Scientist: Which surface of the bacterial phosphoesterase HXTX does this nanobody cover? I number residues sequentially along each chain, without an antibody scheme.

Target: MKTLHPLILTAKIADADLQPFDDLRQKHFPPDRNFLRAHLTMFHRLPGEYIDKIIEDLQDVAEVHSATAEVSGIRHLGAGVAFTITSPELLEIHLRLKQVWRPWLGGQDMQKWQPHITIQNKVSRTTADATYQKLAAEFRPHSIEIVGLDLWRYMGGPWEHNTSQAFRPWLDR

Starting nanobody: QVQLVESGGGLVQAGGSLRLSCAASGSDFSKYDFGWYRQAPGKQRELVAAIFKSGTTYYADSVKGRFTLSRDNAKNTVYLQMNSLKPEDTAVYYCNVLLRNEYWGQGTQVTVSS

Folding the sequences together gives this model.
């Protein structure tokens, strides 16, 4: 389905956990092409014409507890570098929403979801090779907290925030 | 609320088979999406297979073609048939309702020897 008002869905990462990726993005992403903070995209193009239904669906899946994700690796993108993310909870949310939204999804969102945080793109292969080698040598797997979902409007480069859905915090025992 | 009990784990040689069971009681079985998960020592728990109330299934790449998820509505039970087992399948296996991350049962241990 083609839409005139595309929306993007991202996982909401706790700010302290996002900051190191955003610092790397500021350093390595070409500044004249960098409209965004670091982010973890779940769906790239949702129809804004159906935003009320989309928000209802997001509210339904956000009735989960906050989740830990693993930063499990680093990938060479050819023209950049990304970190790979593993989260059973985000996978479950993504699978649920994909079933409901299937009639609306384009080719990119119908592919197998490979969660990642891009910190560099749109650079030469030589530049990406250098960044990859440095970051891979320093890389250690670690955990980050996923605290909700963010919905954005695509504005031709930058994204305009629309709404957040917070996950429930864990109760102390 | 639905209550779930895992069973059927054990020790098996590589190439062998096991059938795990997830018995449900309480609420209406047919309204839930179910998943099997596994956790090896020192690793994050992962979703292995899921069956949605629509009938659609999901399988992790590491098990696709070897594991088959099914359900028996008369017994309110979800089954995971595990064939061509490999040592890397060794883990504690859990079943749960999808998107319910606040409760986990004891699980059932699967050990695959080489």
């Amino acid at each position: 389905m083609k839409t005139l008002h595309p929306l993007i869905l991202t996982a909401k990462i706790a700010d302290a956990d996002l900051q190191p990726f955003d610092d790397l993005r500021q350093k390595h992403f070409p500044p004249d092409r960098n409209f965004l903070r670091a982010h973890l995209t779940m769906f790239h193009r949702l129809p804004g014409e159906y935003i009320d239904k989309i928000i209802e669906d997001l509210q339904d899946v956000a009735e989960v507890h906050s989740a830990t994700a693993e930063v499990s690796g680093i990938r060479h993108l050819g023209a950049g570098v990304a970190f790979t993310i593993t989260s059973p909870e985000l996978l479950e949310i993504h699978l649920r929403l994909k079933q409901v939204w299937r009639p609306w999804l384009g080719g990119q969102d119908m592919q197998k979801w490979q969660p990642h945080i891009t910190i560099q793109n749109k650079v030469s292969r030589t530049t990406a090779d250098a960044t990859y080698q440095k970051l891979a040598a320093e890389f250690r797997p670690h955990s980050i907290e996923i605290v909700g979902l963010d919905l954005w409007r695509y504005m031709g480069g930058p994204w305009e925030h629309n709404t957040s859905q917070a996950f429930r915090p864990w109760l102390d025992r | 609320q639905v209550q779930l009990v895992e069973s059927g784990g054990g020790l098996v040689q590589a190439g062998g088979s096991l059938r795990l069971s997830c018995a449900a009681s309480g609420s209406d079985f047919s309204k839930y999406d179910f998943g099997w998960y596994r956790q090896a020592p020192g690793k994050q728990r992962e979703l292995v297979a899921a069956i949605f109330k629509s009938g659609t299934t999901y399988y992790a790449d590491s098990v696709k073609g070897r594991f088959t998820l099914s359900r028996d509505n008369a017994k309110n039970t979800v089954y995971l048939q595990m064939n061509s087992l490999k040592p890397e399948d060794t883990a504690v296996y859990y079943c749960n309702v999808l998107l319910r991350n606040e409760y986990w049962g004891q699980g059932t241990q699967v050990t695959v020897s080489s």

Colleague: A mostly helical patch. The target's Val61, Val64, Leu91, Ile93 and Leu95 provide hydrophobic surface, alongside polar Gln99 and charged Glu89, Glu92, Arg96 and Lys112. Every structure and binding outcome here is a computer prediction, not a measurement.

Scientist: Tighter or looser binding after D33N, in the binder's CDR1?

Colleague: Much looser, the prediction says. Asp33 forms a salt bridge with the target's Arg96, and with asparagine the binder has no reliable placement. The two side chains are similar in size, so the negative charge is probably what matters.

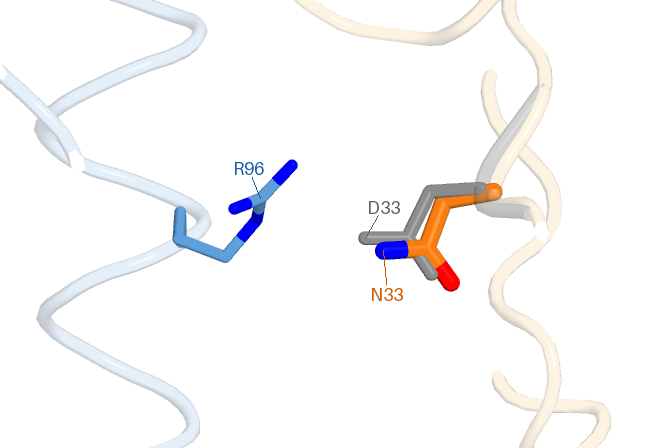
D33N beside target Arg96, with the old side chain gray, the new one orange and target residues blue. In every panel, a dashed line is a polar contact in that particular model; the text counts only contacts that most of the models share.

Scientist: What consequence does F52D, in CDR2, have for binding?

Colleague: Predicted binding becomes far weaker. Phe52 rests against the target's Leu95, while the aspartate variant finds no convincing pose. A short, charged group is likely a poor cover for leucine.

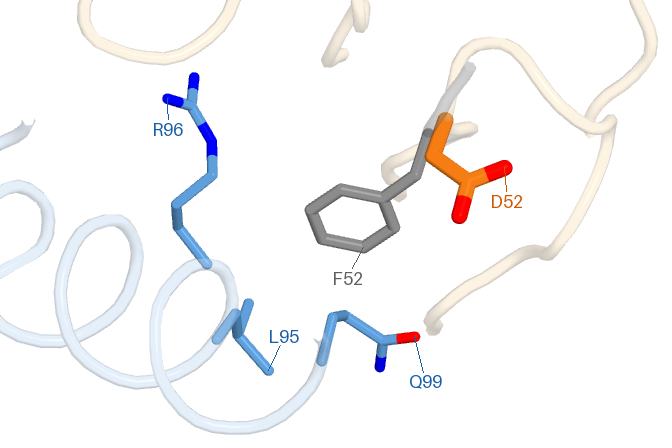
F52D overlaid on the earlier pose, with target Leu95, Arg96 and Gln99.

Scientist: What's the binding verdict on L99F, in CDR3?

Colleague: Unfavorable: much weaker predicted binding. Leu99 nestles among the target's Val61, Val64, Glu92, Ile93 and Arg96, and its backbone hydrogen-bonds to Glu92. With phenylalanine the docking becomes uncertain, perhaps because a rigid ring cannot fit where leucine does.

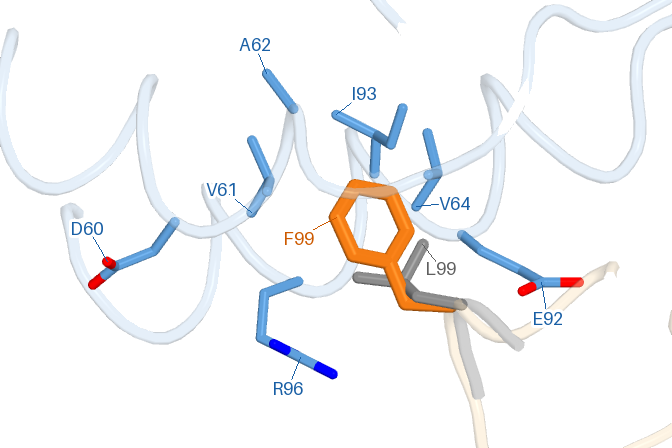
L99F overlaid on the earlier pose, among target Val61, Val64, Glu92, Ile93 and Arg96.

Scientist: Is the L99Y variant a stronger or weaker binder than the starting design?

Colleague: Far weaker, as modelled. Leucine's close packing again gives way to an unreliable pose. Tyrosine probably shares phenylalanine's problem of bulk, and adds a hydroxyl that needs a partner.

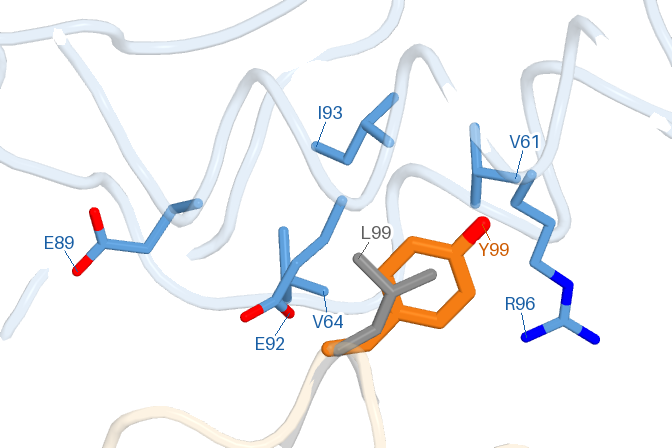
L99Y among target Val61, Val64, Glu92, Ile93 and Arg96.

Scientist: What does F52Y do to affinity?

Colleague: It sharply lowers predicted affinity. The ring that meets the target's Leu95 gains only a hydroxyl, yet the binder can no longer be placed with confidence. Together with the aspartate result, that suggests this spot tolerates polarity poorly.

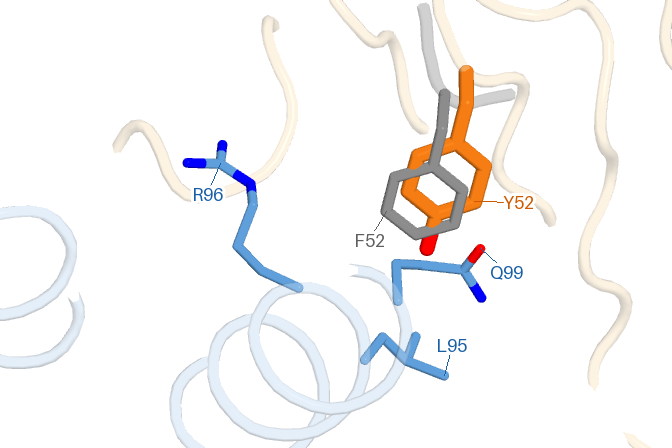
F52Y overlaid on the earlier pose, near target Leu95, Arg96 and Gln99.

Scientist: Tighter or looser after N101I, in CDR3?

Colleague: Much looser, by prediction. Asn101 hydrogen-bonds to the backbone of the target's His65. Isoleucine's side chain cannot do that, and no trustworthy pose emerges. A branched hydrocarbon may be ill suited to these polar surroundings.

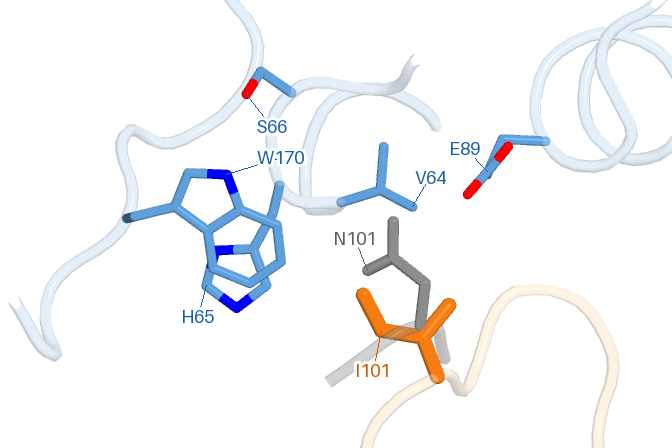
N101I with target Val64, His65, Ser66, Glu89 and Trp170.

Scientist: How does T56G, in CDR2, affect binding?

Colleague: Predicted binding becomes stronger, making this the best design so far. Thr56 leans on the target's Gln99, which glycine only grazes. Elsewhere, the binder's Glu102 gains a hydrogen bond to the target's His65, while its Tyr58 loses contact with the target's Leu91. Glycine's flexible backbone may let the binder settle differently, though the local contacts don't explain the gain.

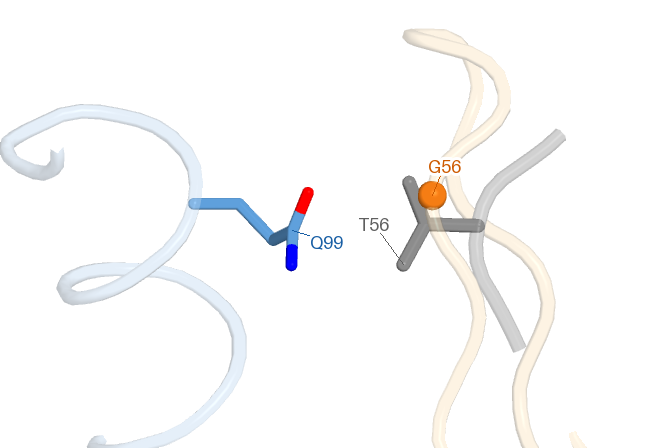
T56G beside target Gln99.

Scientist: What's the verdict on G56A in that design?

Colleague: Unfavorable: weaker computed binding, so Gly56 stays. Both residues hardly reach the target's Gln99, so contacts offer no explanation. Since glycine beats both threonine and alanine, backbone freedom or lack of room could be responsible.

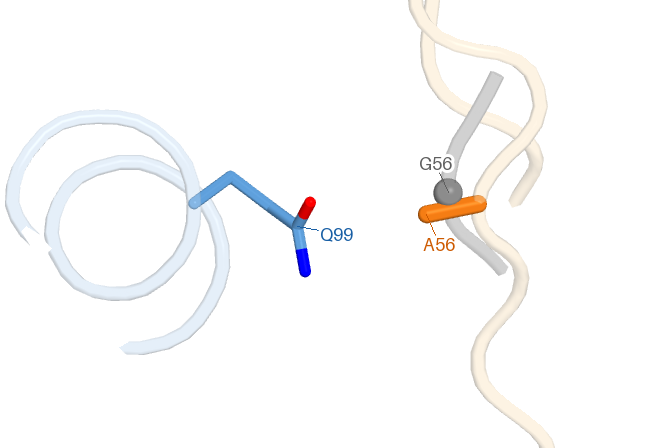
G56A beside target Gln99.

Scientist: Is Y58K, also in CDR2, stronger or weaker than the best design so far?

Colleague: It is predicted to be far weaker. Tyr58 lies against the target's Leu95, and the lysine variant has no dependable pose. A flexible, charged chain presumably cannot replace the ring's broad face.

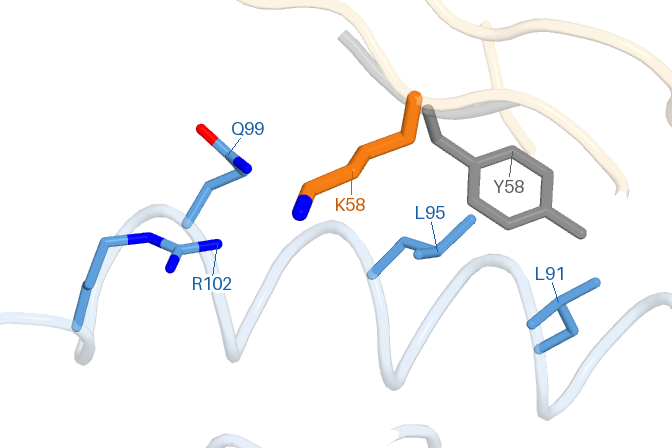
Y58K overlaid on the earlier pose, with target Leu91, Leu95, Gln99 and Arg102.

Scientist: What does L99E do to affinity?

Colleague: It greatly lowers the expected affinity. Leucine's fit against the target's Val61, Val64 and Ile93 is replaced by no clear binding arrangement. Burying a carboxylate there, near the target's Glu92, is probably costly.

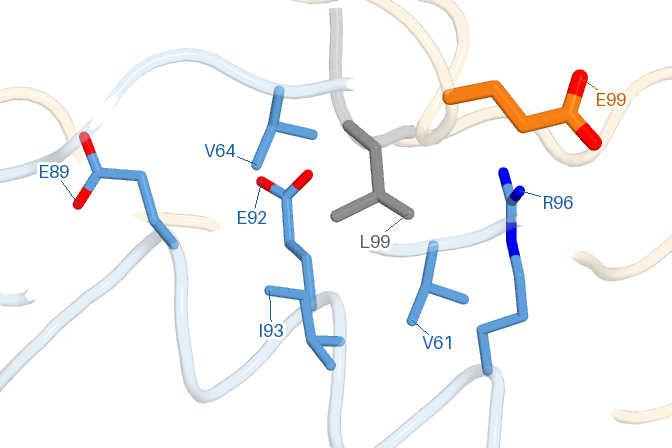
L99E overlaid on the earlier pose, among target Val61, Val64, Glu92, Ile93 and Arg96.

Scientist: Tighter or looser after N101R?

Colleague: Tighter, as predicted, so it joins T56G in the best design so far. In the T56G design, Asn101 merely brushes the target's His65 and Glu89. Arginine lies along Glu89 and forms salt bridges with both it and the target's Glu92. That charge pairing seems to outweigh the binder's Glu102 losing its hydrogen bond and packing with His65.

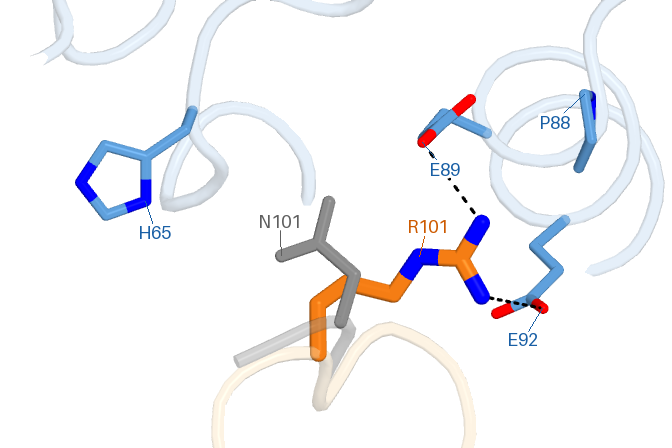
N101R with target His65, Pro88, Glu89 and Glu92.

Scientist: What consequence does R101G have?

Colleague: Modelled binding becomes weaker, so Arg101 is kept. Glycine gives up the salt bridges to the target's Glu89 and Glu92 and makes no lasting contact, which supports the idea that arginine's side chain itself contributes.

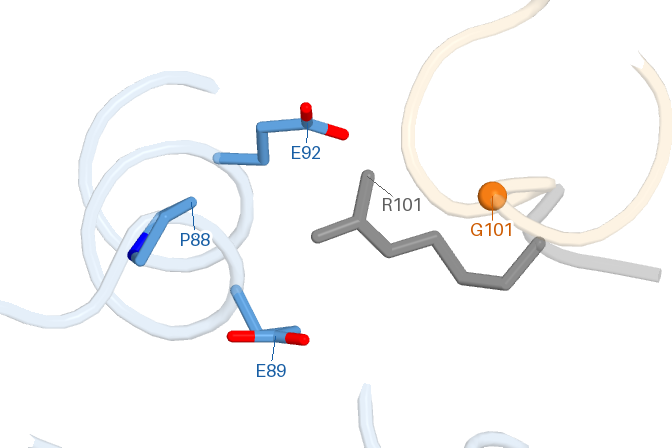
R101G near target Pro88, Glu89 and Glu92.

Scientist: What's the verdict on L98K, in CDR3?

Colleague: Unfavorable: far weaker predicted binding. Leu98 hydrogen-bonds through its backbone to the target's Arg96. Lysine touches the target's Val64 and Arg96 and forms a salt bridge with Glu92, but puts its positive charge near Arg96's. The pose shifts: the binder's framework residues Tyr37 and Leu47 gain packing, while its Leu99 loses contact with Val61 and Glu92, backbone hydrogen bond included. Repulsion and a dislodged Leu99 probably cost more than the new contacts return.

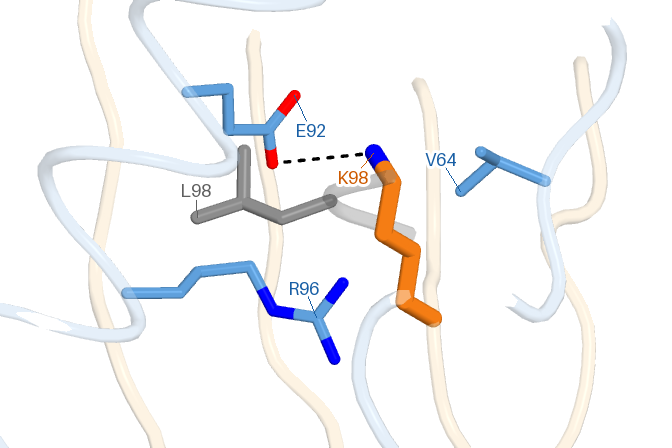
L98K with the old binder overlaid on the new pose, near target Val64, Glu92 and Arg96.

Scientist: Is the S54D variant, in CDR2, stronger or weaker than the best design so far?

Colleague: Stronger in the prediction, and the change is carried forward. Ser54 hydrogen-bonds to the target's Gln99. Aspartate also makes that bond and presses against Gln99 as well, so a closer fit may explain the gain.

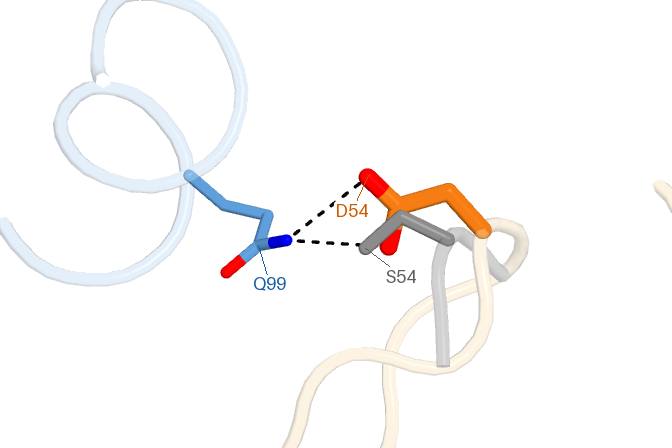
S54D beside target Gln99.

Scientist: What does L99D do to affinity?

Colleague: It lowers computed affinity a great deal, so Leu99 stays. Aspartate keeps the backbone hydrogen bond and the packing with the target's Glu92, Ile93 and Arg96. It even adds a salt bridge to Arg96, which the binder's Leu98 now rests against too. But it loses the target's Val61 and brings negative charge close to Glu92, which likely outweighs those gains.

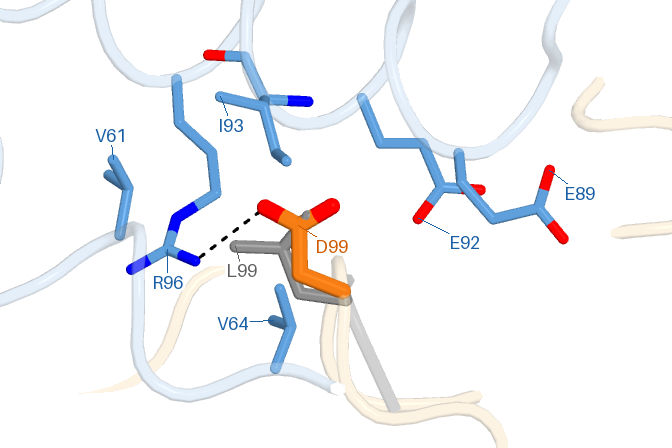
L99D among target Val61, Val64, Glu92, Ile93 and Arg96.

Scientist: Which design comes out best overall?

Colleague: S54D+T56G+N101R. It is predicted to bind far better than the start, with a confidently modelled interface.

Final nanobody: QVQLVESGGGLVQAGGSLRLSCAASGSDFSKYDFGWYRQAPGKQRELVAAIFKDGGTYYADSVKGRFTLSRDNAKNTVYLQMNSLKPEDTAVYYCNVLLRREYWGQGTQVTVSS

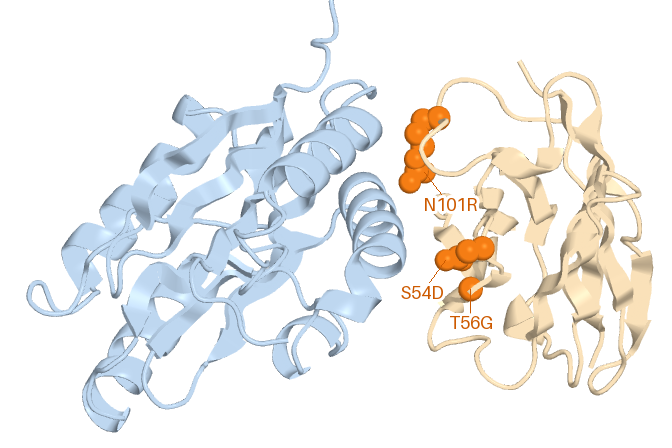
The whole final complex, with the target pale blue, the binder pale orange and the S54D+T56G+N101R changes as orange spheres.

Scientist: So what does this target want from a binder?

Colleague: The predictions favor well-fitted hydrophobic contacts with matching charges around them. That means binder Leu99 against the target's Val61 and Ile93, and the binder's Phe52 and Tyr58 rings over the target's Leu95. Binder Asp33 pairs with target Arg96, and binder Arg101 with target Glu92, the salt bridge it retains in the final design. In CDR2, they favor aspartate at 54, facing the target's Gln99, and glycine at 56. Framework Tyr37 and Asp61 also meet the target's Glu92 and Lys112, respectively, though no variant tests them.

They disfavor aromatic or acidic residues at binder position 99, added polarity at 52, loss of the charge at 33, lysine at 58 or 98, and isoleucine or glycine at 101. A new salt bridge appears to be a poor trade when it brings like charges together or disturbs the packing at position 99.